# Designing a minibinder for a PD(D/E)XK endonuclease domain

The target is a PD(D/E)XK endonuclease domain-containing protein from Acidobacteriota.

Target sequence: MTNEGRDIKNHKKRGEWAELQFMARAAEHGLNVARPWGDSQRYDVGIEYKGRLLRVQVKCTIHKHPDGLAYVSTTRGHNGCGHYTRAQIDFLAVYIAPEDIWYIFPSSVSTTLQWSVYLRPHWKGHKYERYREAWHLLRGKKRRARDASAP

Starting binder: EVVRIDGIEFAADGKDPAIQAVLFLIVNAKSLSKSQRLDVLRSMLRRVKNPSDRRGILRAMKEVRARD

Predicted structure:
Amino acid sequence: MTNEGRDIKNHKKRGEWAELQFMARAAEHGLNVARPWGDSQRYDVGIEYKGRLLRVQVKCTIHKHPDGLAYVSTTRGHNGCGHYTRAQIDFLAVYIAPEDIWYIFPSSVSTTLQWSVYLRPHWKGHKYERYREAWHLLRGKKRRARDASAP
Amino acid sequence: EVVRIDGIEFAADGKDPAIQAVLFLIVNAKSLSKSQRLDVLRSMLRRVKNPSDRRGILRAMKEVRARD
Repeated sequence: MTNEGRDIKNHKKRGEWAELQFMARAAEHGLNVARPWGDSQRYDVGIEYKGRLLRVQVKCTIHKHPDGLAYVSTTRGHNGCGHYTRAQIDFLAVYIAPEDIWYIFPSSVSTTLQWSVYLRPHWKGHKYERYREAWHLLRGKKRRARDASAP
Repeated sequence: EVVRIDGIEFAADGKDPAIQAVLFLIVNAKSLSKSQRLDVLRSMLRRVKNPSDRRGILRAMKEVRARD
């Protein structure tokens, strides 16, 4: 099964391809998609559901950790802004392109990540397993959860 | 439009508006090659079960192939 989009060497084109993959998958889950205007926005994709608009940053990784089990993605903000803040985005979505698997992180979690995040899509005990394919988070909750003690 | 009322909801028809919108975006993503756009559509076809939505994806694939 050849996936030429996953082999794009140009970071800009790989990002655009991953954004389309995100929007396609979101639409399959009944979410409405929107694109921000111009280059000045801090997020890549807008998600709308029942009148709520959520700002999503999309990251794509093909980098398998030498242990053969984990994938590594950066979490840095666009244009050298460092990590995204909760004021800038609502969700960070990370695509493991070789596996066709998404992780959906609310900003309350994504702001606690280091410069890189390790993802183990085939281990049920993984620290972030609850965010694996967590498309339901985009439908129901931008509102503060009881565990949103971290800014 | 997909509407849910306490566990019982119905799509307006077999044509999901969210899927139709994204198919339009994919077909017209001219910054990407034909092969790259087809790859996204094939990914959708692996998961989408609704026959009307599947027909829409197949029509989008045909349009992408025909655009050159």

All structures and effects on binding described here are computed predictions, not laboratory measurements.

## The binder's first two helices

The first candidate combines A18D and D39L. Binder Ala18 rests against target Ala27, while binder Asp39 forms a salt bridge with target Arg6 and a hydrogen bond to target Trp17. In the prediction, the pair appears to compromise binding severely, so the starting design remains the parent, the best design so far. No reliable pose emerges. Placing a charge against alanine and removing a hydrogen-bond acceptor could each be costly.

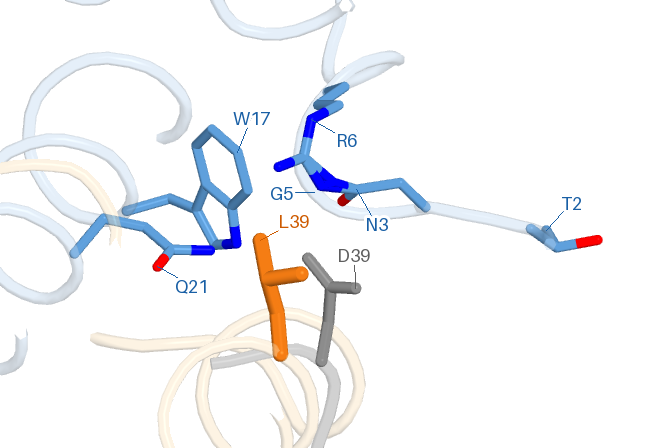
D39L overlaid on the parent's pose near target Arg6 and Trp17, with the old side chain gray, the new one orange and target residues blue. Only one of the repeated predictions is pictured each time, with dashes for its possible hydrogen bonds; the discussion ignores those that don't recur across predictions.

Next come A18L, again beside target Ala27, and L32M, replacing a leucine that lies against target Glu16 and Trp17. As a result, much predicted affinity is lost. Binder Leu18 meets target Gly30, Leu31 and Asn32 instead of Ala27, and binder Met32 adds target Lys13 and Leu20. These broader contacts do not explain the loss.

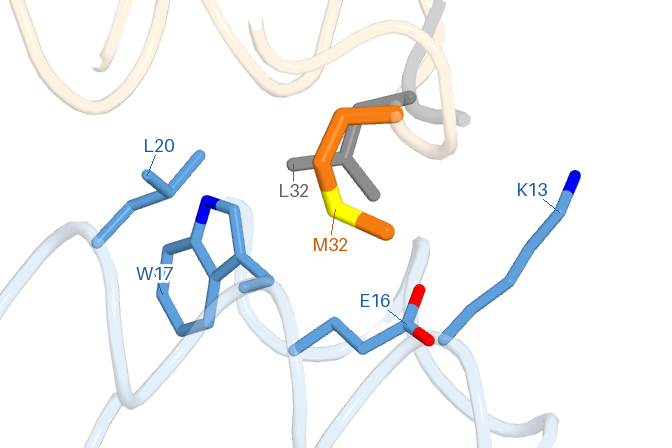
L32M beside target Lys13, Glu16, Trp17 and Leu20.

A18G and L25G remove two side chains from the first helix: Ala18, on target Ala27, and Leu25, which grazes target Leu20, Met23 and Val33. Basically, they push predicted binding far downward. The pose shifts, with binder Gly18 hardly reaching target Ala27 and binder Gly25 making no stable contact. Two flexible glycines may loosen the helix as well as thin its packing.

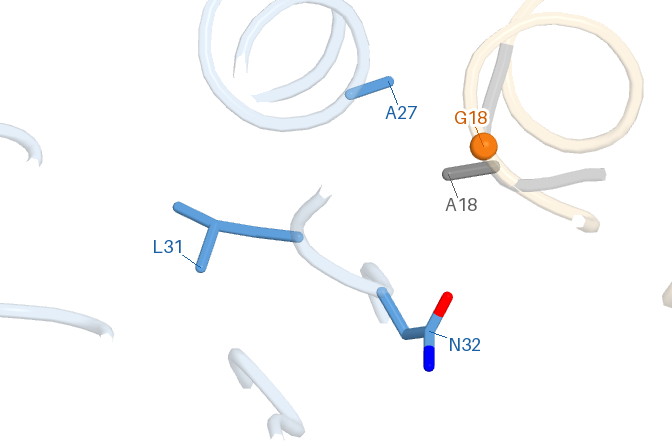
A18G near target Ala27, Leu31 and Asn32.

S31A and Q36N alter a serine that hydrogen-bonds to target Glu16 and a glutamine that leans on target Ile8. If they go ahead, the parent is expected to be roughly matched, so neither is kept. Binder Ala31 loses the hydrogen bond, and binder Asp39 loses its bridge to target Arg6. Binder Asn36, however, keeps target Ile8 and adds packing and a backbone hydrogen bond with target Trp17, which may compensate.

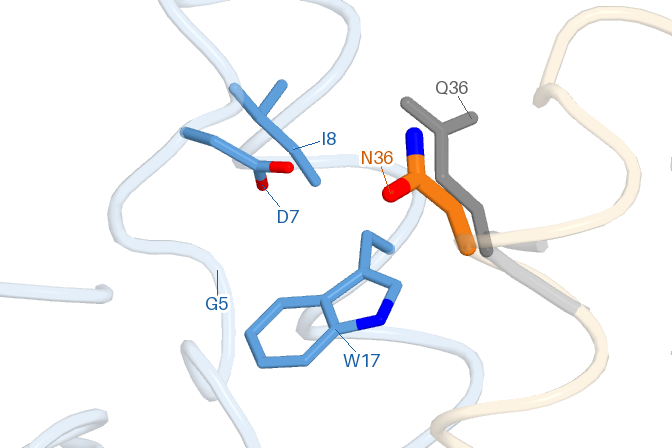
Q36N near target Ile8 and Trp17.

## Around the target's Ala27 and Glu28

The next candidate pairs A18P, at the contact with target Ala27, with D53R, at a third-helix aspartate that has no lasting target contact. With these on the binder, predicted binding is up, and this candidate becomes the parent. Binder Pro18 covers target Ala27, Gly30 and Leu31. Binder Arg53 lies against target Glu28 and hydrogen-bonds to its backbone. Binder Leu25 also settles onto target Met23, though the bridge to target Arg6 disappears. A compact ring plausibly suits the small nonpolar patch, and arginine suits an acidic neighbor better than aspartate does, but their contributions cannot be separated.

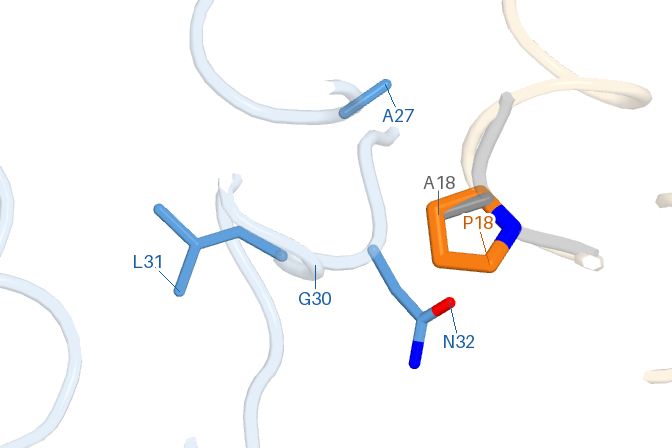
A18P beside target Ala27, Gly30, Leu31 and Asn32.

## Along the target's central helix

F10Y changes a binder loop residue with no consistent target contact, and I26R changes one that brushes target Leu20. Together they probably impair binding greatly, and both are dropped. The complex has no dependable pose. Arginine may be poorly accommodated beside a nonpolar leucine, or either substitution may disturb the binder's own fold.

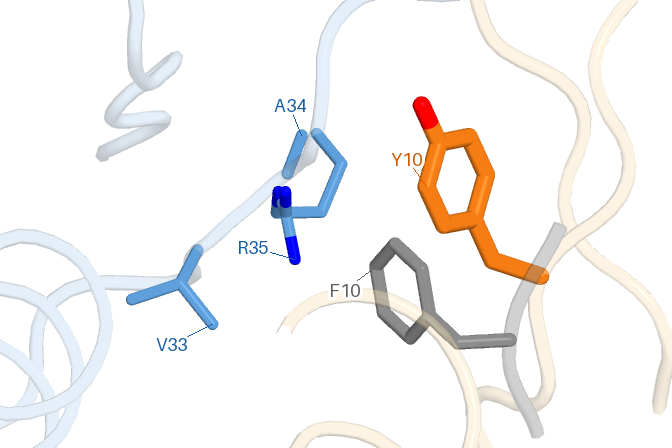
F10Y overlaid on the parent's pose near target Val33, Ala34 and Arg35.

R46K and V48I are conservative substitutions. Binder Arg46 now only skims target Asp100, and binder Val48 sits against target Glu28. By the prediction, the pair appears neutral, and the parent stays. Binder Lys46 makes no steady contact, while binder Ile48 keeps the valine's partner. Position 46 apparently contributes little here, and position 48 seems to accept either branched side chain.

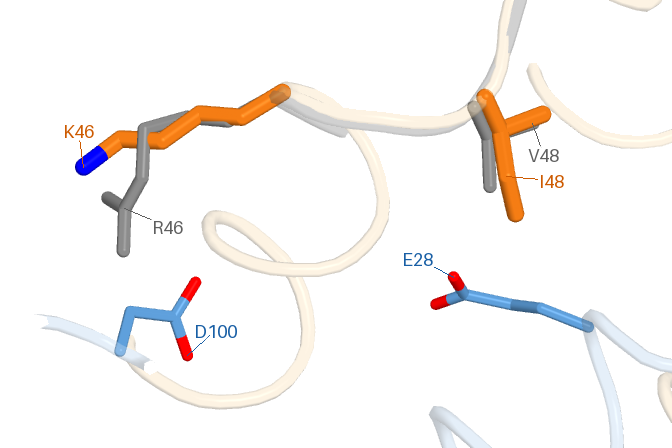
V48I and R46K near target Glu28 and Asp100.

In L32I and M44Q, the outgoing leucine touches target Lys13 and Trp17, and the methionine touches target Ala24. With these substitutions, predicted affinity is lost. Binder Ile32 trades both partners for target Leu20, while binder Gln44 stays on target Ala24. Leaving the tryptophan may hurt, as may putting a polar amide against a methyl group.

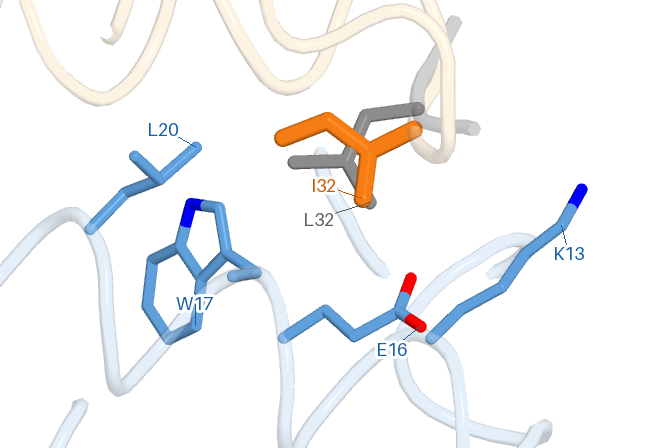
L32I among target Lys13, Glu16, Trp17 and Leu20.

S43A and R47L replace two polar residues of the second helix. Binder Ser43 hydrogen-bonds to target Gln21, and binder Arg47 lies along target Arg25, despite their like charges, while forming salt bridges to target Glu28 and Asp100. Basically, the pair sends predicted binding steeply downward. No trustworthy pose remains, probably because neither alanine nor leucine can supply those polar interactions.

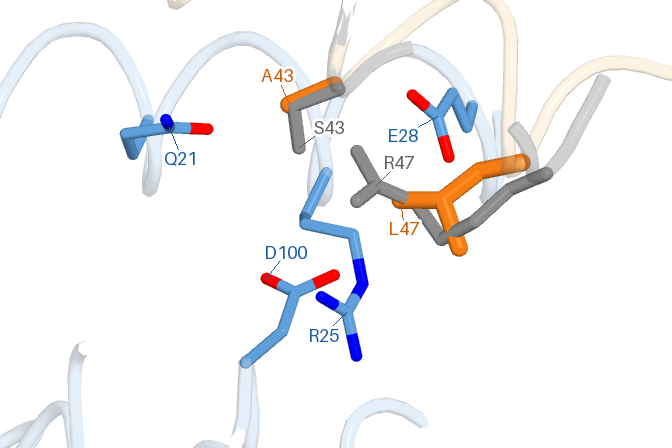
R47L and S43A overlaid on the parent's pose near target Gln21, Arg25, Glu28 and Asp100.

D6L and V22F follow. Binder Asp6 lightly touches target Arg35 and Trp37, whereas binder Val22 nestles against target Met23, Ala24 and Ala27. If these go ahead, the parent is predicted to remain by far the better binder. The candidate cannot be placed with confidence. A phenyl ring may be too large where valine already meets the target helix, though D6L could contribute.

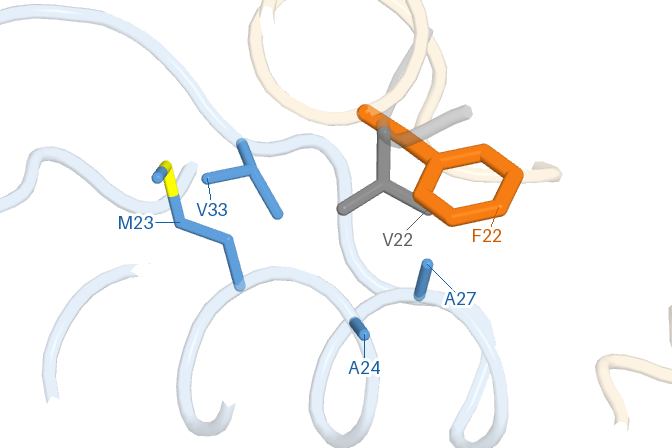
V22F near target Met23, Ala24, Ala27 and Val33.

L32M returns, at the leucine touching target Lys13 and Trp17, now with V40P, at a valine resting on target Leu20 and Gln21. With this pair on the binder, predicted binding is down. Binder Met32 adds target Glu16 and Leu20, and binder Pro40 keeps the valine's partners, but the hydrogen bonds from binder Ser35 to target Glu4 and binder Ser43 to target Gln21 vanish. Proline lacks a backbone NH and may distort the second helix.

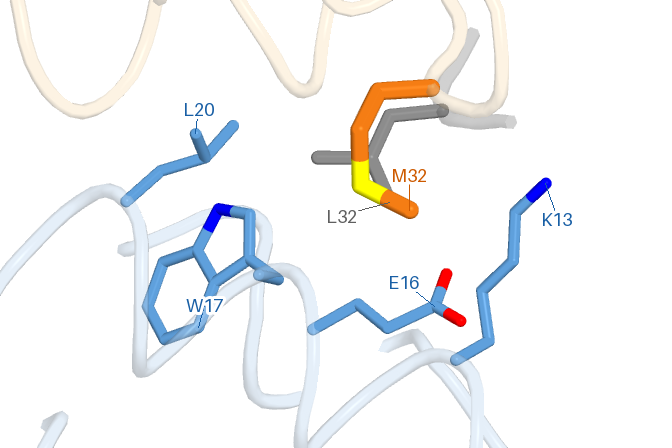
L32M with target Lys13, Glu16, Trp17 and Leu20.

## The acidic patch and the flanking contacts

D6R reverses a charge at the fringe of target Arg35 and Trp37, while R53H replaces the arginine that holds target Glu28. The combination probably impairs binding substantially. Neither new residue keeps a stable target contact. Histidine is shorter than arginine and mostly uncharged, which could explain losing the glutamate, while binder Arg6 might be repelled by target Arg35.

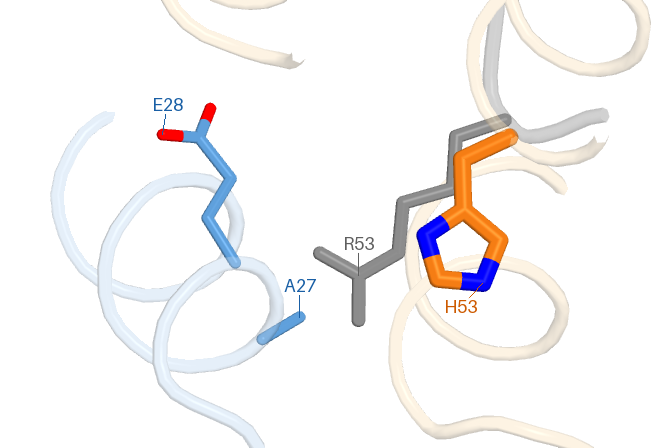
R53H near target Ala27 and Glu28.

A29V enlarges an alanine just touching target Leu20, and V40S shrinks the valine on target Leu20 and Gln21. As modelled, they appear to compromise binding heavily. Binder Val29 has no persistent contact. Binder Ser40 hydrogen-bonds to target Gln21 but gives up target Leu20, and the hydrogen bonds to target Glu4 and Glu16 are lost too. One new polar bond seems a poor exchange for these interactions.

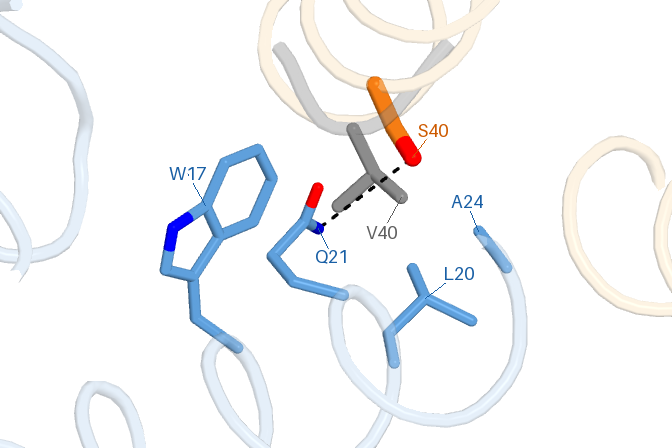
V40S among target Trp17, Leu20, Gln21 and Ala24.

G7A alters a loop glycine grazing target Trp37, and R47K alters the arginine bridging target Glu28 and Asp100. As a result, predicted affinity falls sharply. Binder Ala7 makes no steady contact. Binder Lys47 still lies by target Arg25 and pairs with target Asp100, but loses the bridge to target Glu28. Arginine's broad guanidinium group may be needed to span both acids, although the loop could also depend on glycine's flexibility.

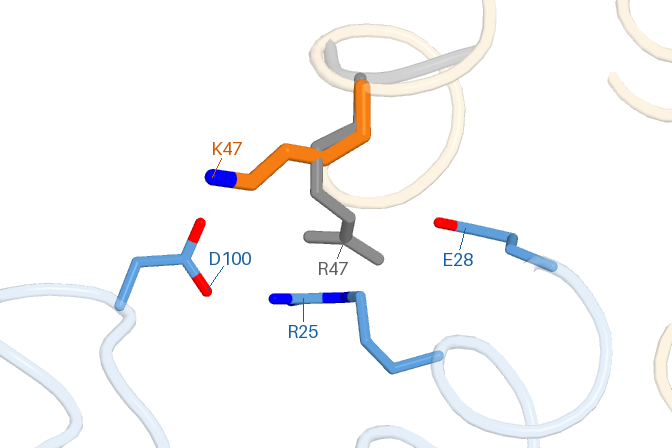
R47K beside target Arg25, Glu28 and Asp100.

D6M and L32P revisit the aspartate near target Arg35 and Trp37 and the leucine on target Lys13 and Trp17. Basically, they move predicted binding neither up nor down, and the parent is retained. Binder Met6 has no regular target contact, while binder Pro32 meets target Glu16, Trp17 and Leu20. Proline may be tolerated because this position lies in a loop and the tryptophan contact survives. The result also suggests that binder Asp6 is dispensable.

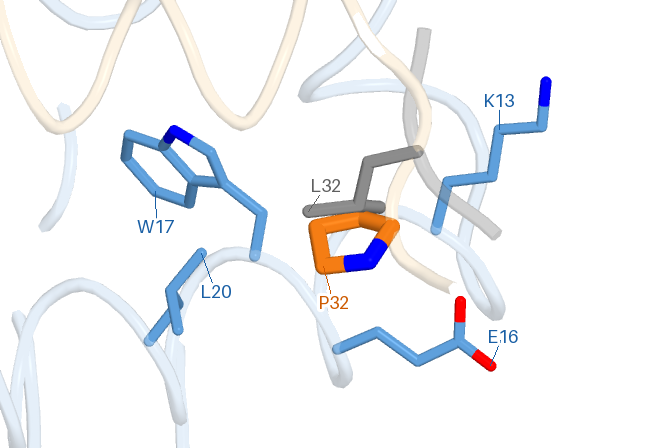
L32P near target Lys13, Glu16, Trp17 and Leu20.

## Across the target's helix and neighboring strands

I5M changes an isoleucine that brushes target Ala34, and P18E replaces the proline on target Ala27, Gly30 and Leu31. If both go ahead, the parent is expected to be the better binder. Binder Met5 lacks a stable contact. Binder Glu18 keeps the proline's partners and adds target Asn32, while binder Arg53 no longer packs against target Glu28. A carboxylate may be a poor match for this largely nonpolar patch.

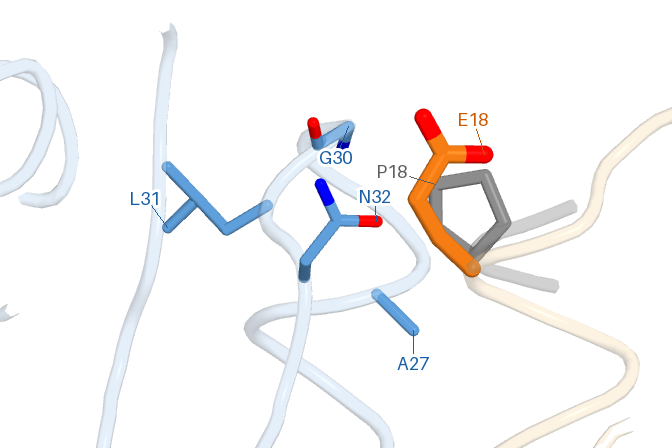
P18E beside target Ala27, Gly30, Leu31 and Asn32.

D39S and S43R change two residues a helical turn apart, which hydrogen-bond to target Trp17 and Gln21, respectively. With them on the binder, predicted binding is up, and both are carried forward. Binder Ser39 preserves the bond to target Trp17. Binder Arg43 gives up the bond to target Gln21 but lies against the tryptophan and hydrogen-bonds to target Tyr95 and the backbone of target Ala97. Binder Ser35 loses its bond to target Glu4. Arginine's reach offers a likely explanation for the gain, though the smaller, neutral serine may help.

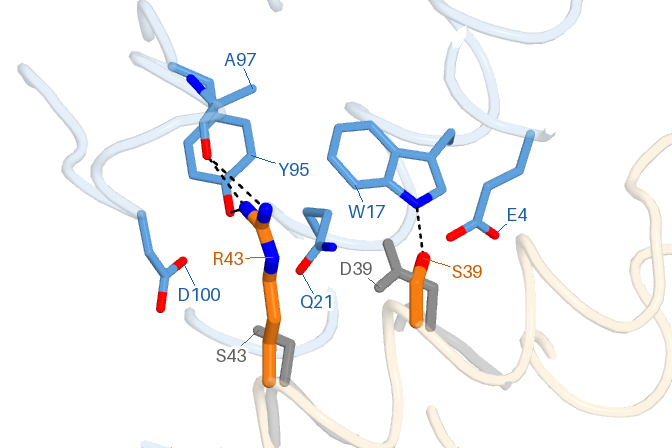
S43R and D39S among target Glu4, Trp17, Gln21, Tyr95, Ala97 and Asp100.

## What this target wants from a binder

This last candidate is the best overall. It carries A18P, D39S, S43R and D53R, has a confidently modelled interface, and is predicted to bind far better than the starting design.

Final binder: EVVRIDGIEFAADGKDPPIQAVLFLIVNAKSLSKSQRLSVLRRMLRRVKNPSRRRGILRAMKEVRARD

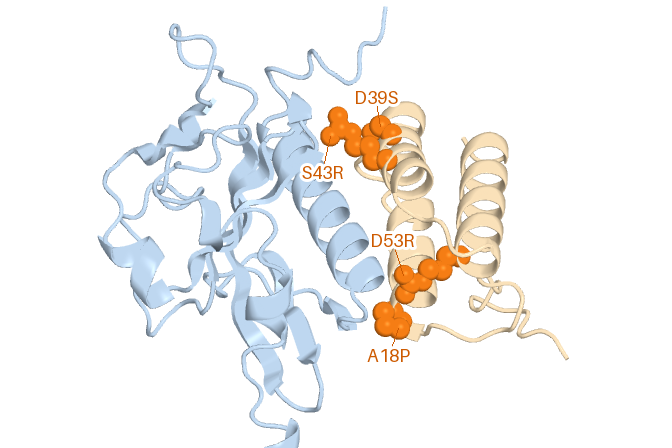
The final complex, with the target pale blue, the binder pale orange and side chains that differ from the start as orange spheres.

The predictions favor modestly sized nonpolar side chains along the target helix from Trp17 to Glu28. Binder Pro18, Ile19 and Val22 gather around target Ala27, while binder Val40 covers target Leu20, Met44 covers target Ala24, and Val48 rests on target Glu28. Binder position 32 holds target Trp17 with leucine, and proline seems tolerable there.

Around this packing, they favor arginine at three binder positions: 43, reaching target Trp17, Tyr95 and Ala97; 47, spanning target Glu28 and Asp100; and 53, against target Glu28. Serine at binder position 39 supplies a hydrogen bond to target Trp17. The early salt bridge to target Arg6 appears unnecessary.

The predictions argue against acidic residues at binder position 18, a bulky ring at 22, arginine at 26, proline or serine at 40, glycines in the first helix, and shorter replacements for binder Arg47 or Arg53. Because every candidate carries two substitutions, each of these single-position preferences remains an inference.